Interviewer: The target is a protein tyrosine phosphatase: MTHPTWELPVESGALILTPCPGTKEISLLKSLQQLKAQGATAVVTAINEEEMASKGVEQLGELVQELGMKWFHIVIEDDEAPDATFMAKWEASQSELHEAIANGDKVVMHCMGGSGRTGLLAAHLLLERGWELEDIIRDVQALRPGAFTKQPQIDYIHAFVSK

The starting minibinder is: QSRRERLEAEFELLARIFARFFRQYLFYRQLLESGGDDPVDRKRAEIARREMAEILEQMRRVLEELARQ

Backbone model:
Amino acid sequence: MTHPTWELPVESGALILTPCPGTKEISLLKSLQQLKAQGATAVVTAINEEEMASKGVEQLGELVQELGMKWFHIVIEDDEAPDATFMAKWEASQSELHEAIANGDKVVMHCMGGSGRTGLLAAHLLLERGWELEDIIRDVQALRPGAFTKQPQIDYIHAFVSK
Amino acid sequence: QSRRERLEAEFELLARIFARFFRQYLFYRQLLESGGDDPVDRKRAEIARREMAEILEQMRRVLEELARQ
Repeated sequence: MTHPTWELPVESGALILTPCPGTKEISLLKSLQQLKAQGATAVVTAINEEEMASKGVEQLGELVQELGMKWFHIVIEDDEAPDATFMAKWEASQSELHEAIANGDKVVMHCMGGSGRTGLLAAHLLLERGWELEDIIRDVQALRPGAFTKQPQIDYIHAFVSK
Repeated sequence: QSRRERLEAEFELLARIFARFFRQYLFYRQLLESGGDDPVDRKRAEIARREMAEILEQMRRVLEELARQ
């Protein structure tokens, strides 16, 4: 029994889309060990501290680091569009995330269920790597059908690329 | 690094992670003992205990492998 993951190849690397480690009948430690064994070097967490505590995964970030991966805590509130706090954290993290992809490494992106907010994280990285939004939606939804299905998130990502 | 050295490093890592969950477990146990019978705290203590049990099993396997070195 393994923690469920969906990989999206990105040039020489990949994104790993996944639900919150430790919440799918696999322990937090084993879930993170699996992700590292799959080639992850970075983990991006979109759930807030209260959500993490509610699922007993408060130790997630520390364990990511103990296992030798980089941890980026970039919150998107459930069923909401990213806000200015998200953008500040994304901008502070983006160079390391792109470096991981360029090195052929994998970047884990997760929220609670691994689809809605996770899709928005993926879209930000993929747009910055030159993907067209239409292709992003198609390929991410093929892996996670719930991605880009909440109206504030749909509106956000279309407005973001209209600039 | 030799296989023995990698196993020793793995054991040390597991011990550090165990200690983190042990402190988490004790924190929620103290809340329960000091008059809180909150089902959420009981669930969080149980989650920490289950993580510790997984870590102990991994540590046991590492010790068995070290004995073969």

How does it sit?

Designer: Two binder helices lie against the target. On the first, I17 and F21 cover a patch around the target's L63, R16 and R20 form salt bridges with E66, and Q24 hydrogen-bonds to Q59. On the second, E51 bonds to the target's backbone at L28 and L29, and Q58 to its Q33. Every structure and outcome here comes from prediction, not experiment.

Interviewer: What happens with L to T at binder position 14?

Designer: It is a predicted loss. L14, on the first helix, grazes the target's L29 and Q33, while the smaller, more polar threonine makes no lasting contact. Even that marginal hydrophobic cover may help.

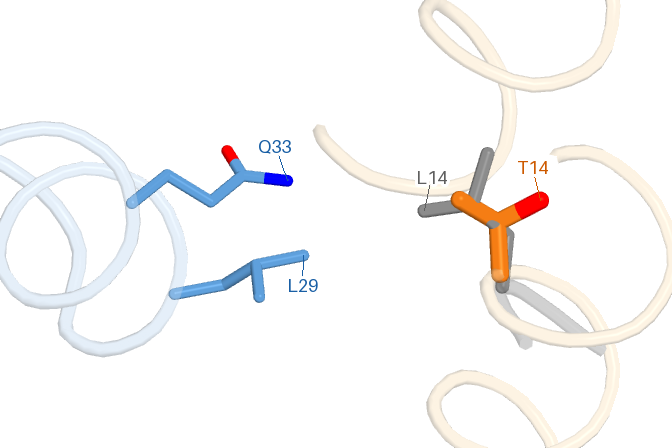
L to T at 14 near L29 and Q33, with the old side chain gray, the new orange and target residues blue. Only one of the repeated predictions is pictured each time, with dashes for its possible hydrogen bonds; only those that persist from model to model count as bonds in the text.

Interviewer: What about I to S at 47 with Q to I at 58?

Designer: That mutant scores far below the start, with no reliable placement on the target. On the second helix, I47 rests on the target's G56 and Q58 bonds to Q33. Serine offers less hydrophobic surface and isoleucine's side chain cannot hydrogen-bond, so either could be responsible.

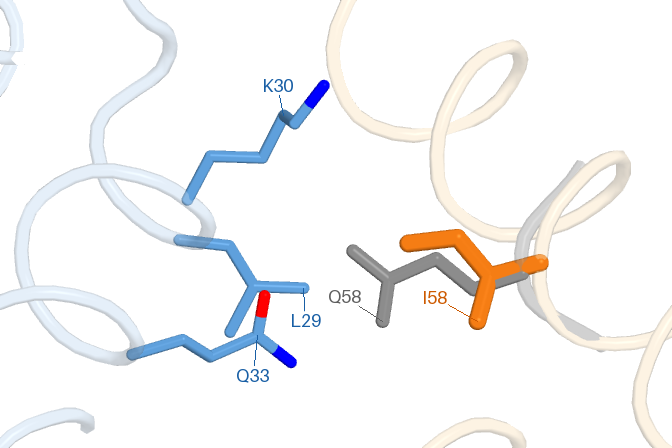
An overlay of Q to I at 58, with the target's L29, K30 and Q33.

Interviewer: And E to D at 51?

Designer: A predicted gain, making this the working design. The shorter aspartate only brushes the target's S27, L28 and G56, without glutamate's backbone bonds. The binder's R20 gains a bond to Q59, but R16 loses its salt bridge, so the contacts don't readily explain the result.

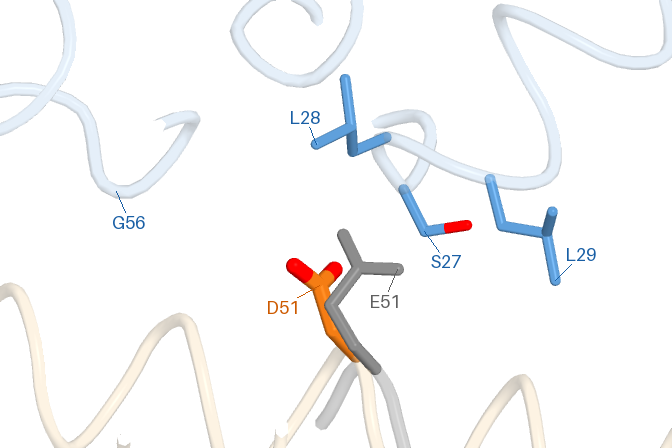
E to D at 51 beside the target's S27, L28, L29 and G56.

Interviewer: How does F to E at 27 fare?

Designer: It is computed to be strongly unfavorable, and the pose becomes uncertain. The binder's F27, on the first helix, has no consistent target contact. Perhaps it supports the fold, or an added acid is unwelcome near the target's E58.

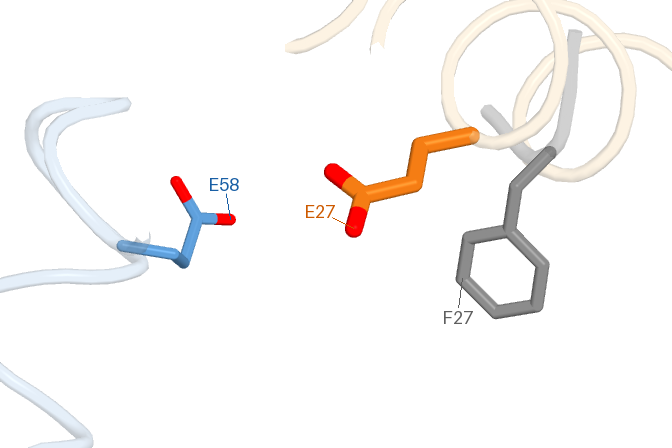
An overlay of F to E at 27, with the target's E58.

Interviewer: Take I to V at 47 with E to D at 54.

Designer: Together they are predicted to strengthen binding, and both stay. Valine still covers the target's G56. Where E54 leans on the target's S27, D54 hydrogen-bonds to it and touches K30. The binder's V40, K43 and I17 gain packing, though Y28 loses its bond to E58. Shorter side chains may let the helix settle closer, but neither change earns the credit alone.

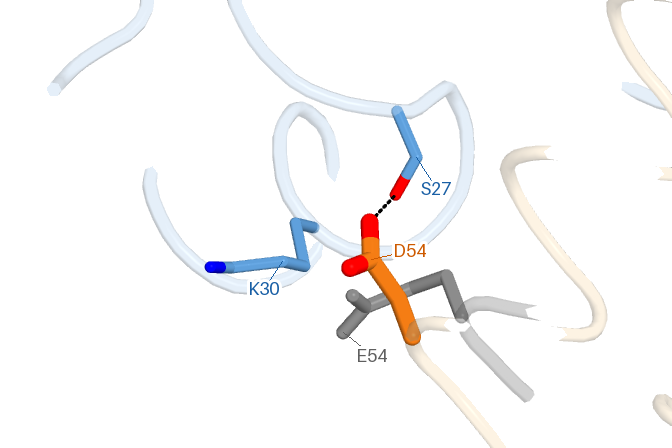
E to D at 54 beside the target's S27 and K30.

Interviewer: What of R to V at 44 with D to Q at 54?

Designer: The pair is predicted to destabilize the complex considerably. In the working design, R44 forms a salt bridge with the target's E58, which uncharged valine gives up, touching G56 instead. Q54 keeps the bond to S27, while the binder's K43 and V47 lose their packing. I suspect the missing charge pair, though it isn't isolated.

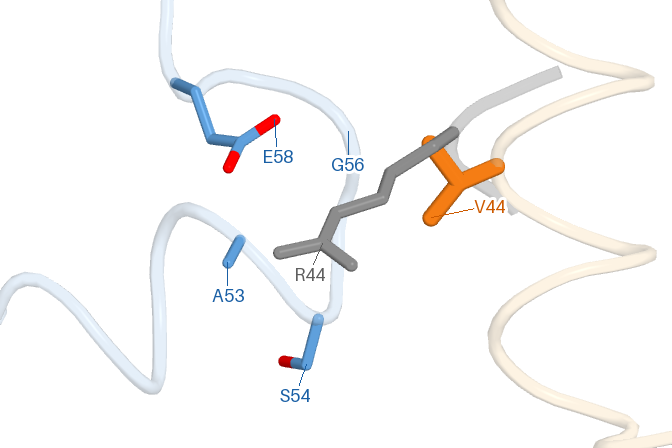
R to V at 44 near the target's A53, S54, G56 and E58.

Interviewer: Suppose Q becomes W at 24 and R becomes Q at 61?

Designer: That is a large predicted loss, with no dependable pose. R61 has no steady target contact, but Q24 bonds to the target's Q59. Bulky tryptophan may not fit that polar spot.

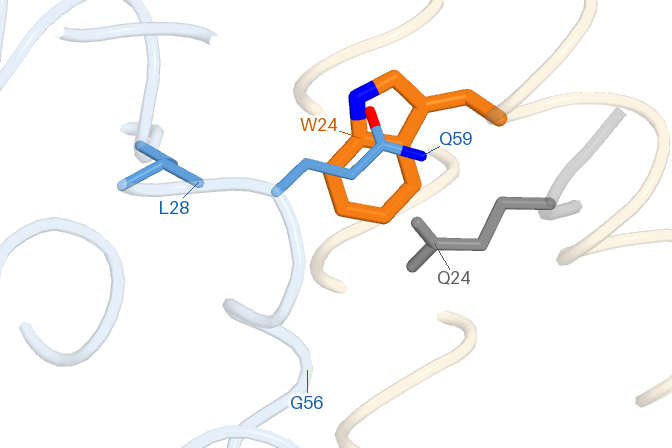
Q to W at 24 near the target's L28, G56 and Q59.

Interviewer: And L to E at 13 with Q to M at 24?

Designer: This scores far below the working design, also without a trustworthy pose. L13 lies against the target's E66, where glutamate could be repelled, and methionine lacks the amide that bonds to Q59. Either might account for it.

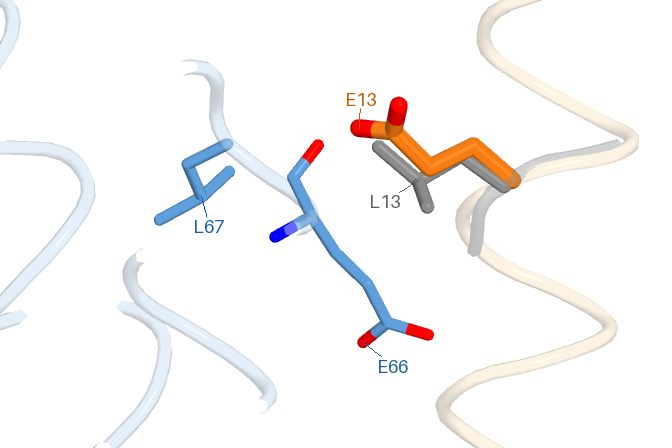
An overlay of L to E at 13, with the target's E66 and L67.

Interviewer: What comes of K to A at 43 with E to R at 46?

Designer: The mutant is computed to be favorable and becomes the working design. Alanine still touches the target's K55, possibly relieving repulsion between lysines. Neither residue at 46 holds a target contact. The binder's D54 gains packing on S27 and L13 leaves E66. Which change matters is unresolved.

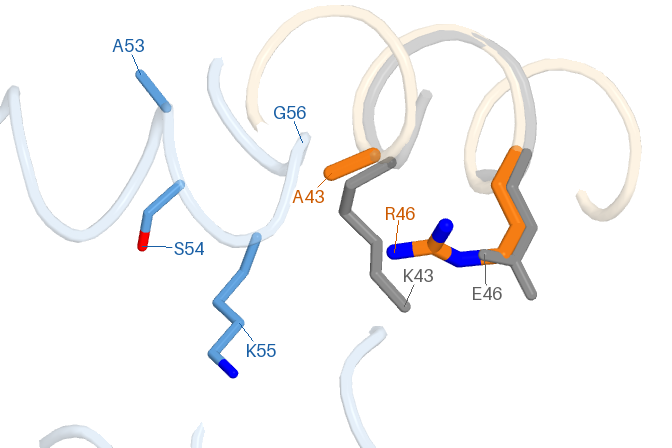
K to A at 43 and E to R at 46, with the target's A53, S54, K55 and G56.

Interviewer: How about V to A at 47 with R to F at 50?

Designer: They are predicted to weaken binding. Alanine still meets the target's G56. R50, however, donates hydrogen bonds to the target's loop backbone at G22, K24 and I26, whereas phenylalanine only rests against E25, I26 and S27. That trade is a plausible cause, though the smaller alanine may contribute.

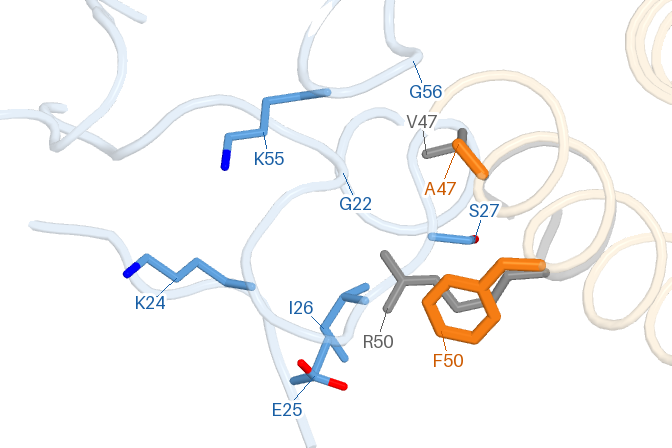
R to F at 50 and V to A at 47, with the target's G22, K24 to S27, K55 and G56.

Interviewer: Consider D to N at 41 with D to E at 51.

Designer: It scores far below the working design. Position 41 makes no steady target contact either way. By now D51 packs on the target's S27 and L28 and bonds to the backbone of L28 and L29, and glutamate does the same. But the binder's V40, A43 and R44 lose packing, so the longer side chain may shift the helix.

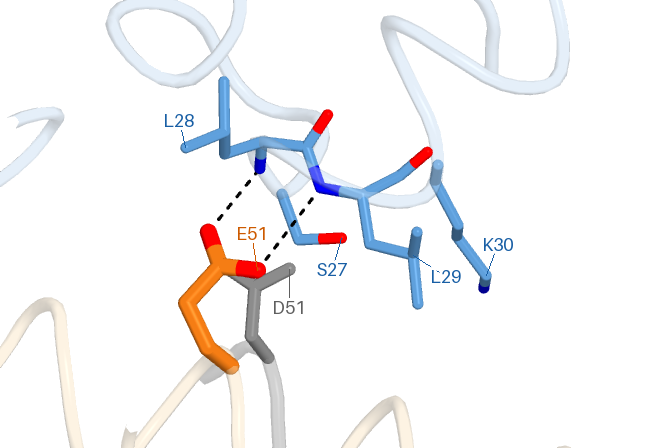
D to E at 51 beside the target's S27, L28, L29 and K30.

Interviewer: What about I to L at 17 with D to F at 51?

Designer: A large predicted loss, and the binder moves to another site. L17 lies on the target's A84, M87 and A88 instead of L29 and L63, and F51 on M87, W90, H124 and F160. Phenylalanine cannot accept the backbone bonds, which may unseat the original pose.

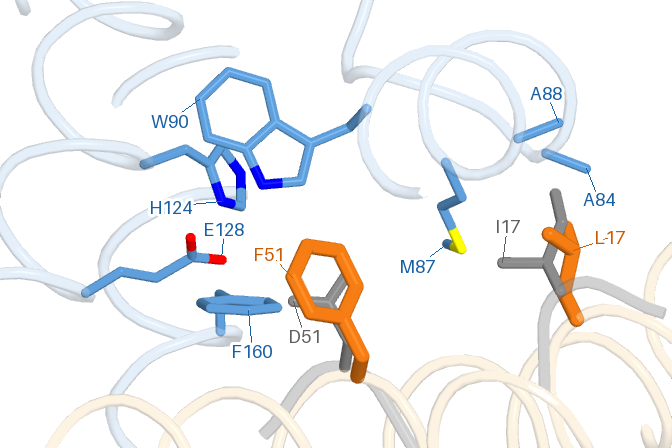
An overlay of D to F at 51 and I to L at 17, with target residues including M87, W90, H124 and F160.

Interviewer: And D to E at 51 with E to A at 65?

Designer: That is computed to be highly unfavorable. Position 65 stays clear of the target, and E51 keeps aspartate's contacts, while the binder's A43 again leaves K55. Both mutants restoring glutamate have a second change, but they agree with the earlier isolated preference for aspartate.

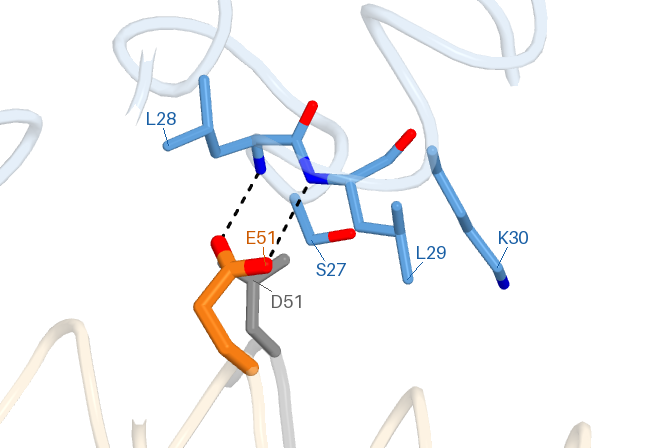
D to E at 51 with the target's S27 through K30.

Interviewer: What does D to S at 51 do?

Designer: It is predicted to weaken binding sharply. Serine only skims the target's S27, L28 and L29, losing the backbone bonds, and the binder's R50 trades its bonds to G22 and I26 for E25. Shortness alone seems insufficient, since a carboxylate probably suits those backbone NH groups better.

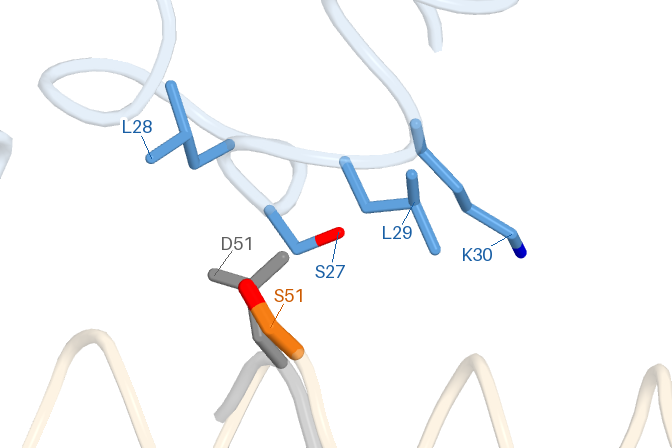
D to S at 51 near the target's S27, L28, L29 and K30.

Interviewer: And Q to K at 58?

Designer: The predicted loss is large, leaving no convincing pose. Glutamine's amide bonds to the target's Q33. Lysine can only donate hydrogen bonds and brings positive charge near the target's K30, which may explain it.

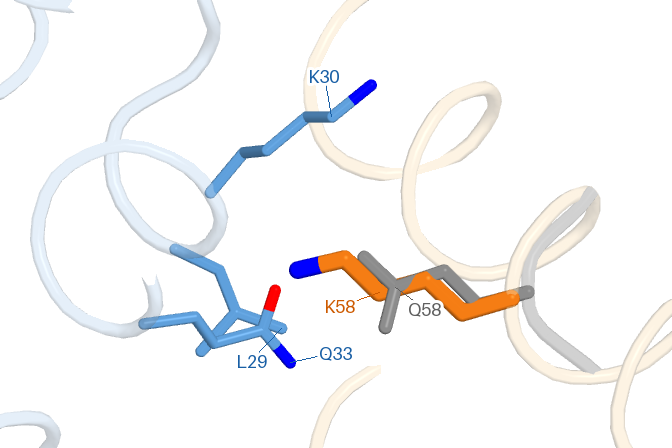
An overlay of Q to K at 58, with the target's L29, K30 and Q33.

Interviewer: What about D to V at 54?

Designer: It scores about level with the working design, which stays. Valine gives up the bond to the target's S27 and packs on K30, suggesting that bond is dispensable.

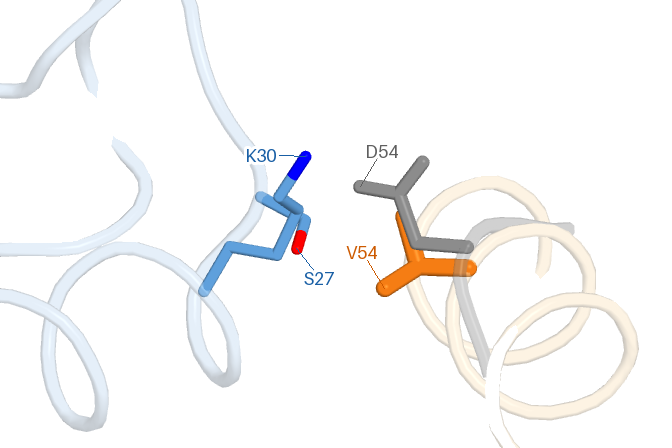
D to V at 54 beside the target's S27 and K30.

Interviewer: Which design comes out best?

Designer: The one carrying A43, R46, V47, D51 and D54, which scores far above the start with a confidently predicted interface: QSRRERLEAEFELLARIFARFFRQYLFYRQLLESGGDDPVDRARARVARRDMADILEQMRRVLEELARQ

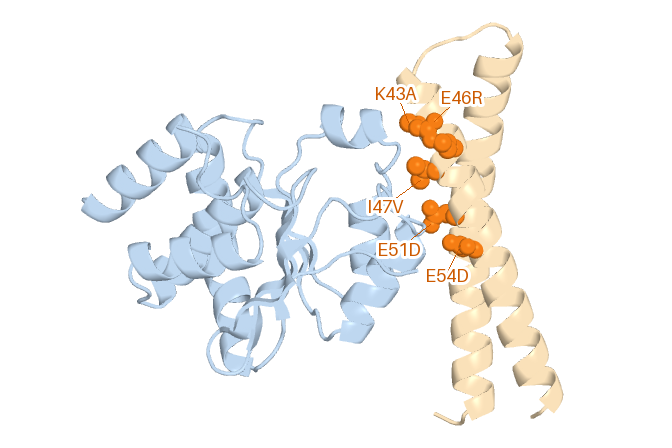
The final complex, with the target pale blue, the binder pale orange and changed side chains as orange spheres.

Interviewer: So what does this target want?

Designer: The predictions favor aspartate at binder position 51, against the backbone of the target's L28 and L29, and glutamine at 58, facing Q33. Less directly, they support R50 on the neighboring loop, Q24 facing Q59 and R44 paired with E58. The best model also has hydrophobic I17, F21 and I55 covering the target's L29 and L63, R20 pairing with E62 and E66, and compact A43 and V47 against K55 and G56. Position 54 accepts aspartate or valine. The predictions disfavor glutamate, serine or an aromatic at 51, lysine at 58, and the polar replacements tried for the binder's L14 and F27, however little those two touch the target.